Engineer: The target is a DUF4325 domain-containing protein from a Deltaproteobacteria bacterium, with this sequence: MARRARIWTWDRGNRLLDMDGPAALLAPVLETVLNGGLWREFKKFPSDTLNRLLPRVAVPSNIRRLVEIWIEEHQRAAA

The starting binder is a nanobody, numbered sequentially along its chain: QVQLVESGGGLVQSGDSLRLSCTASGRTSDLLLMGWYRQAPGKRRELVADIFTGGLILYADSVKGRFTISRDNTKDTVYLQMNSLKPEDTAVYYCNARTTSYDGRYWGKGTQVTVSS

Co-folded model of the target and the binder:
Amino acid sequence: MARRARIWTWDRGNRLLDMDGPAALLAPVLETVLNGGLWREFKKFPSDTLNRLLPRVAVPSNIRRLVEIWIEEHQRAAA
Amino acid sequence: QVQLVESGGGLVQSGDSLRLSCTASGRTSDLLLMGWYRQAPGKRRELVADIFTGGLILYADSVKGRFTISRDNTKDTVYLQMNSLKPEDTAVYYCNARTTSYDGRYWGKGTQVTVSS
């Protein structure tokens, strides 16, 4: 079954996105989410999806570090 | 560079509540998260809860609905409210902090929580 989430951003509205879909479609959305501080939307991205997309987004280093730590701690919470 | 001091541990009965606190001092401007891990005898240290500077919170599945993490930003202090305690929650509880650098992980000395049946 495809992993889909409804992601809201101010520039695109609500969009139903495939979390396993192409990085070219997902990365711009994640970039807007991170740079805009849309943490409720950020939480909808699975950790493996975040890891796949993170190299493709332009975000400040503190935001990148926060996302890296979130992925790591999320894996520990699931163990 | 960052020191963490825990308090609030103790011996309680099953079903009781406890509140742990942890205060960070030193170079706290770079903190990205504070949180709690625990280690029972013979087990690995495991995540309990994290709170990030942006307000994101993580809980281990074993404590969801029973434990609540919160933060007093004016004091660089986090709290762990532990309700409906079980003997399985018996462990040393460690405060943890992470900073912007990759080697910036800090631990407190731990506080014992013992839950008798």

How does it sit?

Analyst: All structures and binding outcomes here are computed predictions, not measurements. The nanobody lies against a helical face of the target. In its CDR2, Phe52, Leu56 and Leu58 surround target Trp70, with Leu56 also reaching target Trp39 and Phe42. CDR1's Leu32 rests on target Arg65 and Ile69. In CDR3, Arg98 and Arg105 form salt bridges with target Glu73, while Thr100 and Tyr102 meet target Arg65. The framework adds Tyr37 and Leu47 beside target Glu73 and Arg76.

Engineer: What does the binder substitution Thr99→Ile do?

Analyst: Thr99, in CDR3, only grazes target Arg65 and Ile69. Predicted affinity is essentially unchanged, so the starting design remains the running best. Isoleucine still just brushes Arg65. Elsewhere, binder Asp103 gains a salt bridge to that arginine and binder Leu58 loses its packing against target Trp70, changes that may offset each other.

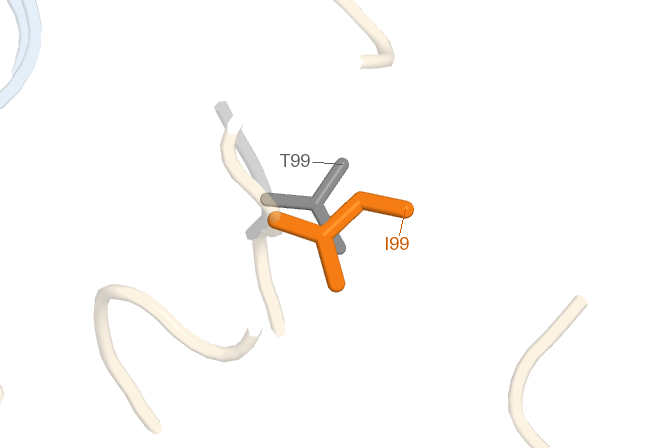
Thr99→Ile, with the old side chain gray and the new one orange; target residues, blue in close-ups, are too distant to appear. These views use one predicted model apiece and draw its polar contacts as dashes; some don't hold up in repeat predictions, and the text doesn't count them.

Engineer: How about Gly54→Ala + Leu56→Ala + Arg105→Tyr?

Analyst: Gly54 skims target Trp39, Leu56 nestles among target Trp39, Phe42, Lys43 and Trp70, and Arg105 pairs with target Glu73. Predicted affinity falls sharply, and no reliable pose emerges. Shortening the leucine probably removes hydrophobic packing, though any of the three could contribute.

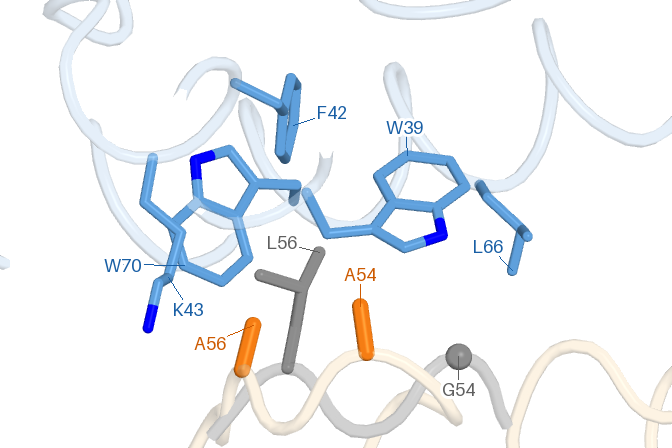
Leu56→Ala + Gly54→Ala, with target Trp39, Phe42, Lys43, Leu66 and Trp70.

Engineer: And Leu33→Tyr alone?

Analyst: Leu33, in CDR1, lightly touches target Ile69 and Glu73. The design scores far below the running best and cannot be placed with confidence. A larger aromatic side chain may not fit here, even though the leucine makes little contact.

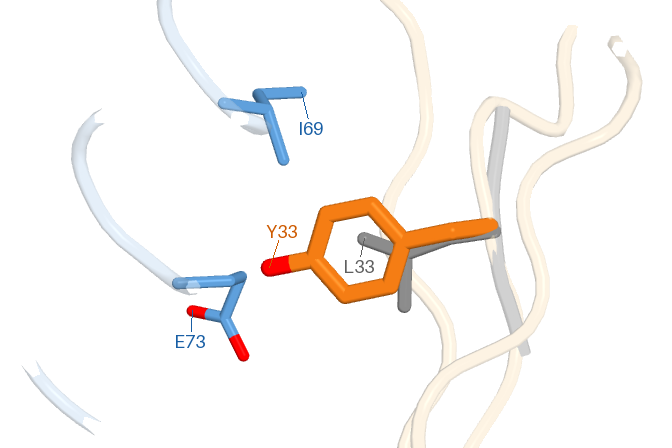
Leu33→Tyr laid onto the earlier pose, with target Ile69 and Glu73.

Engineer: What happens with Asp50→Val + Arg98→Gly?

Analyst: Asp50, in CDR2, sits against the similarly charged target Glu73. Arg98 lies on target Ile69 and forms salt bridges with target Glu72 and Glu73. The pair is expected to reduce affinity, and its pose is uncertain. Losing the arginine's contacts plausibly outweighs any relief from removing the acid.

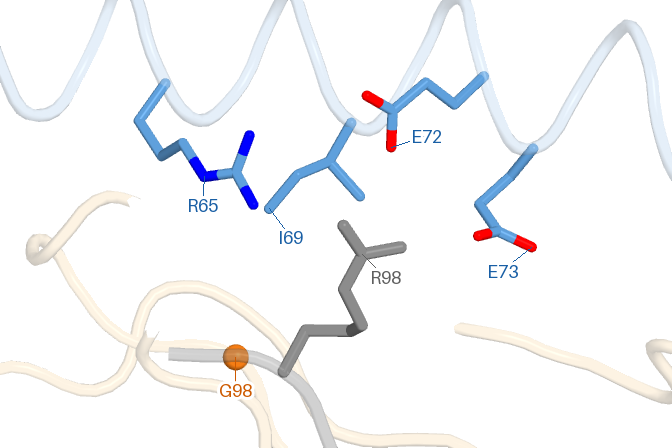
Arg98→Gly, with target Arg65, Ile69, Glu72 and Glu73.

Engineer: What about Phe52→Trp + Tyr59→Leu + Arg105→Gln?

Analyst: Phe52 presses against target Ile69 and Trp70, Tyr59 in CDR2 grazes target Ala77, and Arg105 pairs with target Glu73. This design underperforms badly in silico, leaving no dependable contacts to inspect. Tryptophan could crowd the helix and glutamine cannot form a salt bridge, but their effects are not separated.

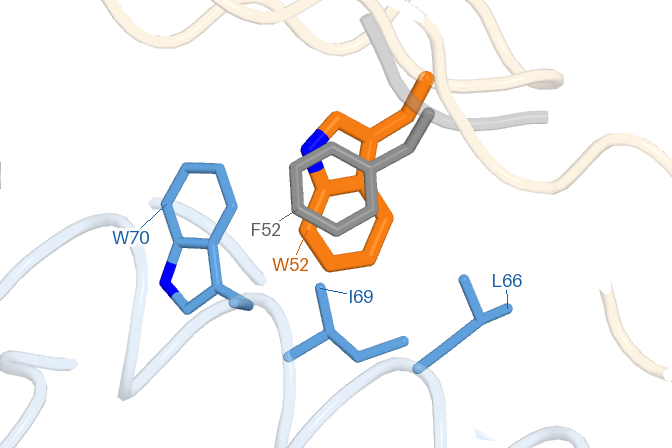
Phe52→Trp, with target Leu66, Ile69 and Trp70.

Engineer: And Leu58→Gln + Thr100→Glu + Arg105→Trp?

Analyst: Leu58 covers target Trp70, Glu73 and His74, Thr100 has a backbone hydrogen bond with target Arg65, and Arg105 bridges to Glu73. The combination is predicted to be harmful, with no clear pose. It makes a hydrophobic contact polar and CDR3 more negative near target acids, either of which might matter.

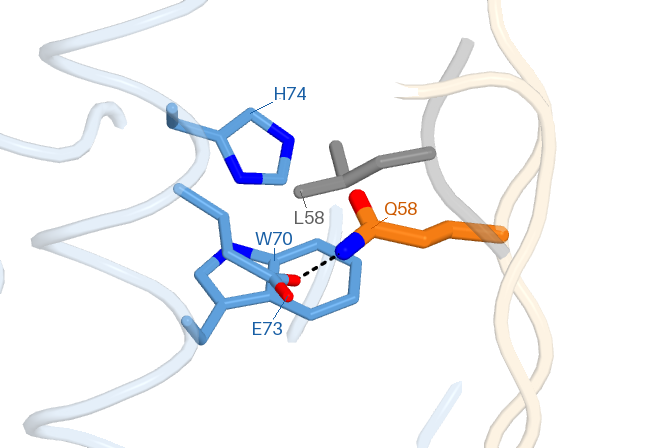
Leu58→Gln, with target Trp70, Glu73 and His74.

Engineer: How does Leu58→Asn + Thr99→Ser fare?

Analyst: Leu58 leans on target Trp70, Glu73 and His74, whereas Thr99 hardly reaches target Arg65 and Ile69. Predicted affinity falls, and the binder's placement is unsure. A small polar amide seems a poor partner for the tryptophan ring, although the serine may share responsibility.

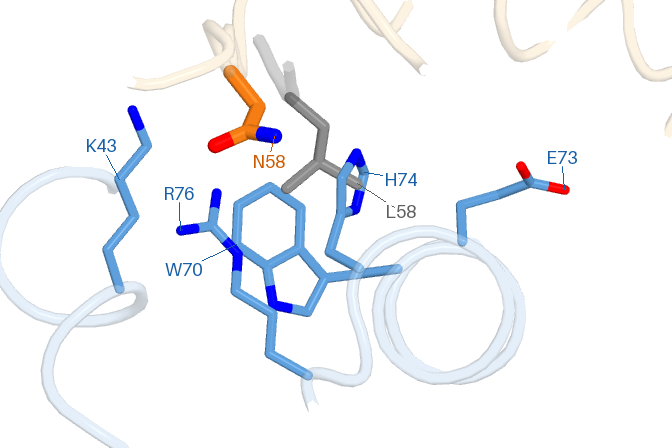
Leu58→Asn, with target residues including Trp70, Glu73 and His74.

Engineer: What of Ile57→Pro + Thr99→Ser?

Analyst: Both make only glancing contact, Ile57 in CDR2 with target Trp70 and Thr99 with target Arg65 and Ile69. The design scores far below the running best and has no trustworthy pose. Those contacts do not explain it. Proline might distort the backbone between binder Leu56 and Leu58.

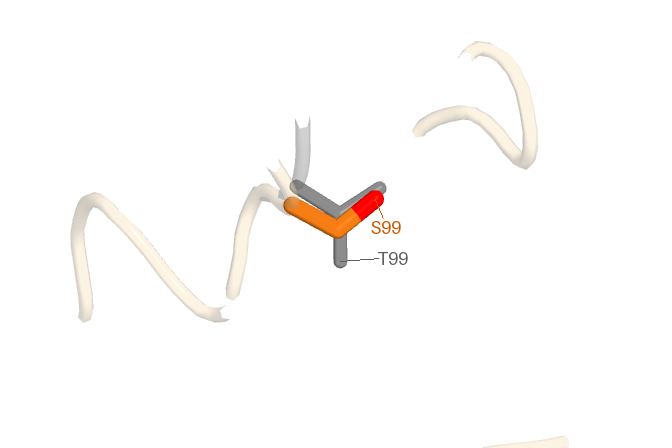
Thr99→Ser laid onto the earlier pose, with no target residue close enough to draw.

Engineer: And Leu31→Ile?

Analyst: Leu31, in CDR1, makes no consistent contact with the target. Predicted affinity rises, making this the running best. Isoleucine has no steady contact either, but binder Leu33 now settles against target Ile69. Branching nearer the backbone may shift the loop and help indirectly.

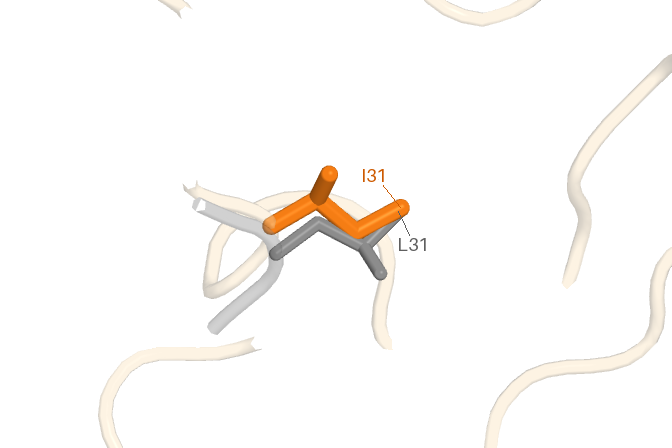
Leu31→Ile, with no target residue near enough to show.

Engineer: With Ile31 carried forward, what does Leu32→Arg + Phe52→Trp + Leu58→Ile do?

Analyst: In the running best, Leu32 touches target Arg65, Phe52 meets target Leu66, Ile69, Trp70 and Glu73, and Leu58 covers target Trp70, Glu73 and His74. The set is expected to reduce affinity greatly, and no firm pose results. Arginine may repel target Arg65, while the other substitutions could upset the fit around Trp70.

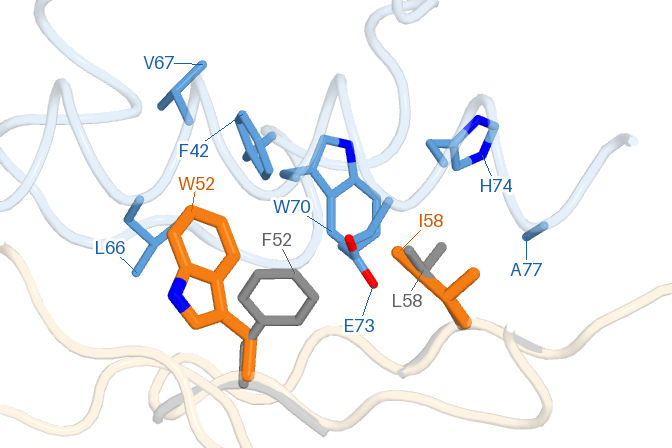
Phe52→Trp + Leu58→Ile laid onto the earlier pose, with target residues including Leu66, Trp70, Glu73 and His74.

Engineer: What about Tyr59→Leu by itself?

Analyst: Tyr59 just brushes target Ala77. The substitution is predicted to be harmless but brings no gain, so it is not kept. Leucine brushes the same residue. This suggests that Phe52→Trp, Arg105→Gln or both drove the loss when they accompanied it earlier.

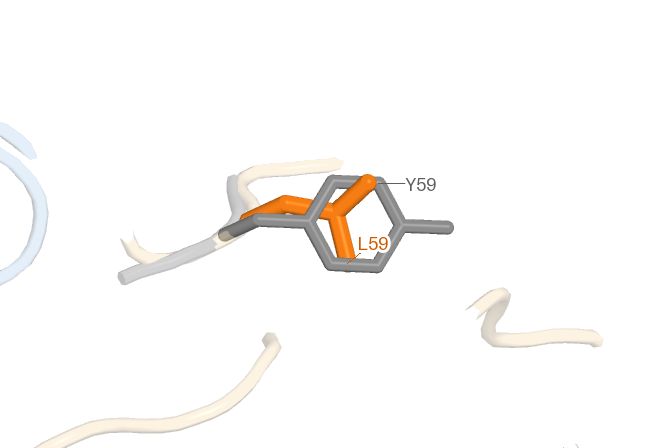
Tyr59→Leu, with no target residue close enough to draw.

Engineer: How about Gly54→Asn + Tyr102→His?

Analyst: Gly54 skims target Trp39, while Tyr102 lies against target Arg65 and Glu68, hydrogen-bonding to the latter. This design outperforms the running best in silico and replaces it. Asn54 now fits against target Trp39 and Leu66, and His102 trades the tyrosine's contacts for a backbone hydrogen bond with Arg65. Filling the space beside Trp39 may help, but neither substitution can be credited alone.

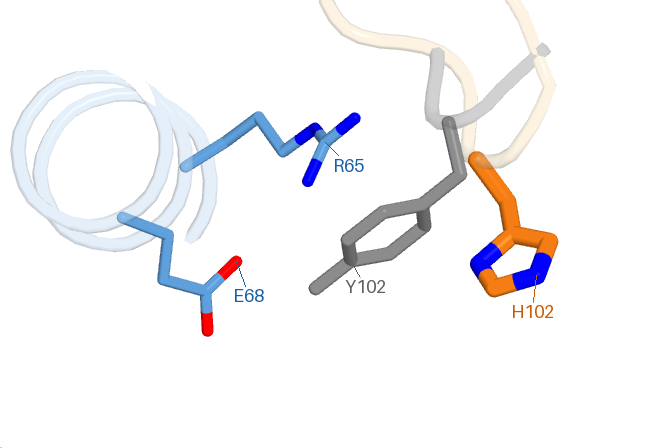
Tyr102→His, with target Arg65 and Glu68.

Engineer: Keeping Ile31, Asn54 and His102, what does Arg98→Lys do?

Analyst: Arg98 rests on target Ile69 and pairs with target Glu72 and Glu73, close to the like charge of target Arg65. Predicted affinity holds about level, and the running best keeps arginine. Lysine retains the Ile69 contact and the Glu73 salt bridge, but not the bridge to Glu72. Binder Arg105 also loses its Glu73 bridge and comes near target Arg65. Apparently not every salt bridge here is essential.

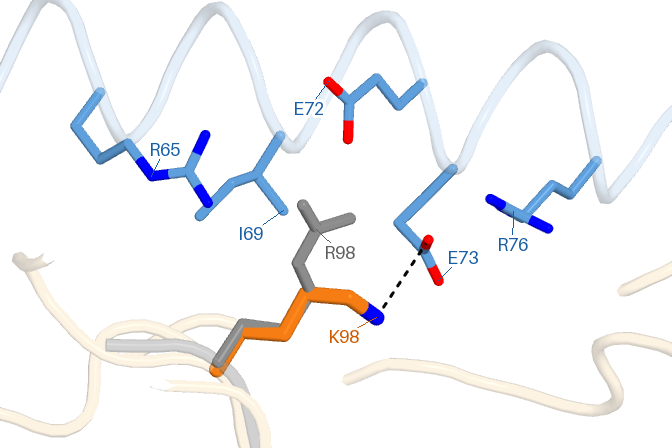
Arg98→Lys, with target Arg65, Ile69, Glu72, Glu73 and Arg76.

Engineer: And Leu58→Met + Thr99→Glu + Arg105→Trp?

Analyst: Leu58 contacts target Trp70, Glu73 and His74, Thr99 grazes target Arg65 and Ile69, and Arg105 pairs with target Glu73. Predicted affinity drops steeply, with no credible pose. Methionine stays hydrophobic but changes shape, and a bulkier, more negative CDR3 may suit the target's glutamates poorly.

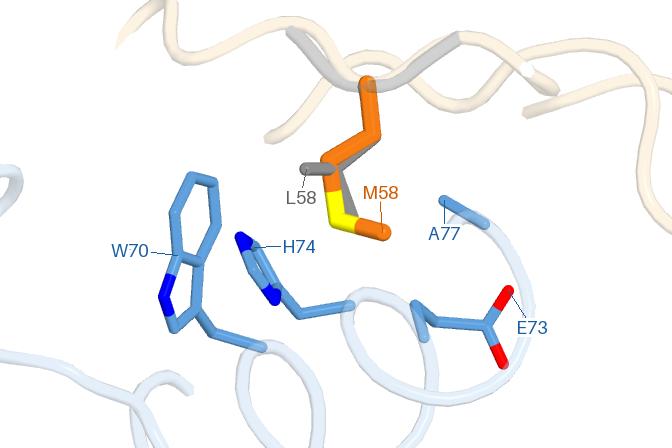
Leu58→Met laid onto the earlier pose, with target Trp70, Glu73, His74 and Ala77.

Engineer: What happens with Phe52→Ala + Ile57→Val?

Analyst: Phe52 spans target Leu66, Ile69 and Trp70, while Ile57 scarcely touches that tryptophan. The pair is predicted to be very harmful, and the complex is left uncertain. Removing a ring from this hydrophobic patch is the likelier cause, though the valine is not tested separately.

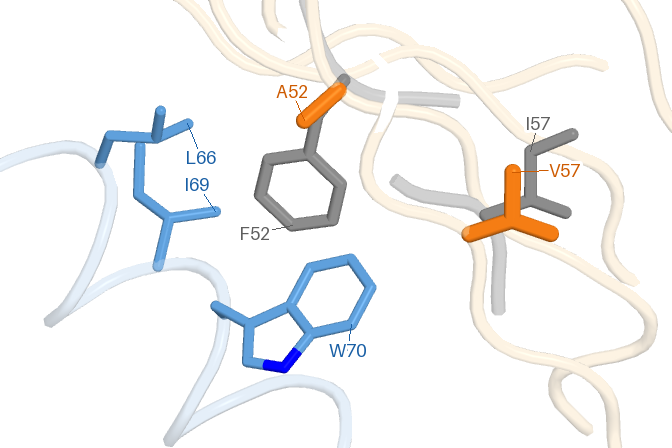
Phe52→Ala + Ile57→Val, with target Leu66, Ile69 and Trp70.

Engineer: How does Asn54→Ala + Leu56→Lys fare?

Analyst: Asn54 meets target Trp39 and Leu66, and Leu56 sits among target Trp39, Phe42, Lys43 and Trp70. The design scores far below the running best, without a reliable pose. Lysine would bring charge into a largely hydrophobic patch beside target Lys43, and alanine probably gives up some packing.

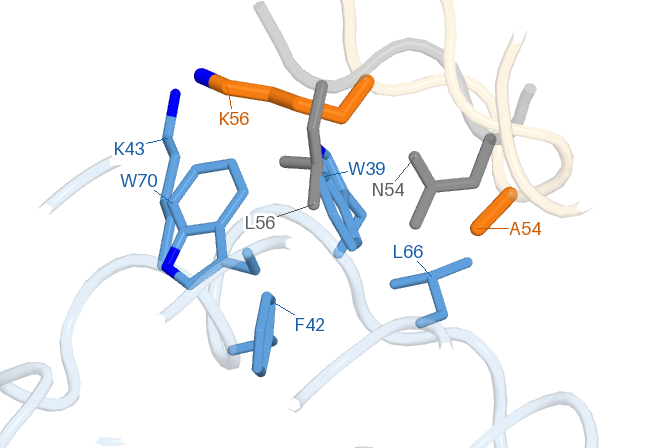
Leu56→Lys + Asn54→Ala, with target Trp39, Phe42, Lys43, Leu66 and Trp70.

Engineer: What about Leu33→His + Leu56→Tyr + Thr100→Trp?

Analyst: Leu33 leans on target Ile69, Leu56 contacts target Trp39, Phe42, Lys43 and Trp70, and Thr100 by now only grazes target Arg65. In silico, the design underperforms by a wide margin, and its placement is unresolved. Each substitution introduces a ring, so crowding is plausible, though where is unclear.

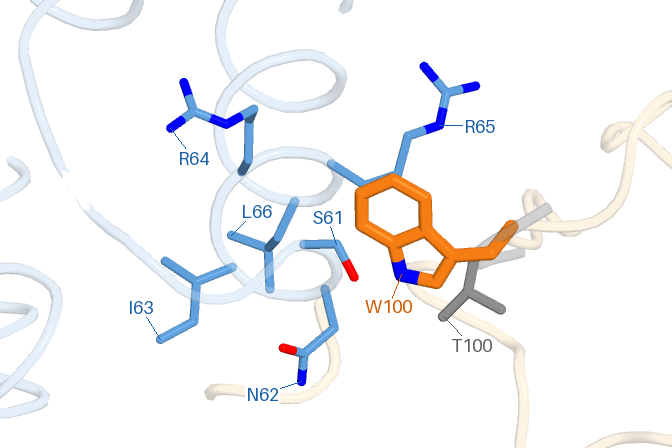
Thr100→Trp laid onto the earlier pose, with target residues Ser61 through Leu66.

Engineer: And Ser29→Phe + Thr100→Gln + Asp103→Ser?

Analyst: Ser29 in CDR1 and Asp103 in CDR3 have no lasting target contact, and Thr100 brushes target Arg65. The combination is expected to enhance affinity and becomes the running best. Gln100 lies against target Asn62 and Arg65, Ser103 grazes that arginine, and binder Thr99 gains a backbone hydrogen bond with it. Phe29 makes no steady contact. Glutamine's longer polar side chain may suit this polar edge, but its share is not isolated.

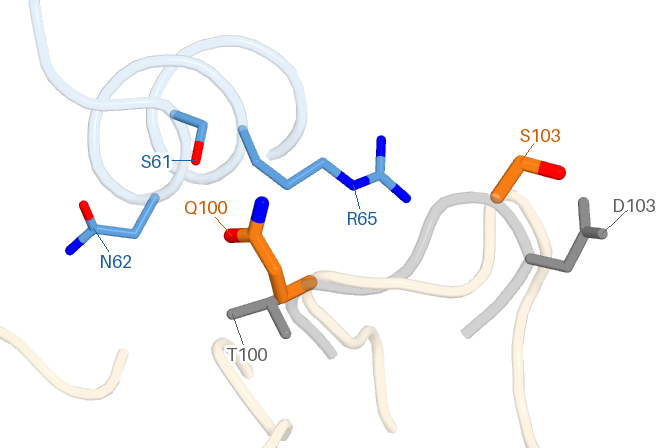
Thr100→Gln + Asp103→Ser, with target Ser61, Asn62 and Arg65.

Engineer: Which design is best overall?

Analyst: The one carrying Ser29→Phe + Leu31→Ile + Gly54→Asn + Thr100→Gln + Tyr102→His + Asp103→Ser. Its predicted affinity is far above the starting design's, and its interface is confidently modelled. Its sequence is: QVQLVESGGGLVQSGDSLRLSCTASGRTFDILLMGWYRQAPGKRRELVADIFTNGLILYADSVKGRFTISRDNTKDTVYLQMNSLKPEDTAVYYCNARTQSHSGRYWGKGTQVTVSS

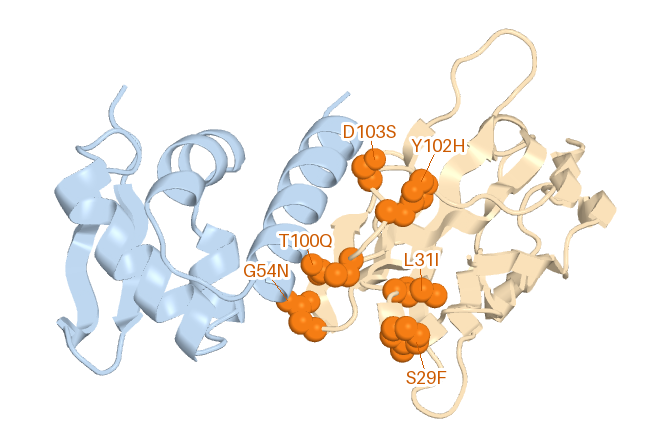
The final complex, with the target pale blue, the binder pale orange and side chains that differ from the start as orange spheres.

Engineer: So what does this target want from a binder?

Analyst: The predictions favor a hydrophobic CDR2 core: Phe52 against target Leu66, Ile69 and Trp70, Leu56 among target Trp39, Phe42 and Trp70, and Leu58 over target Trp70 and His74. Every design altering these binder positions scores lower, although each also carries other substitutions.

They also favor positive charge facing target Glu73, with either arginine or lysine at binder position 98. Binder Arg105 is best kept: it is replaced only in combinations that underperform, though its salt bridge seems dispensable. Around this core, the predicted gains come with binder Ile31, with Asn54 and His102 together, and with the set that places Gln100 beside target Asn62 and Arg65.

The predictions argue against tyrosine at binder position 33 and, less certainly, against shrinking, enlarging or adding polarity to the CDR2 core, putting proline within it, or stripping positive charge from CDR3.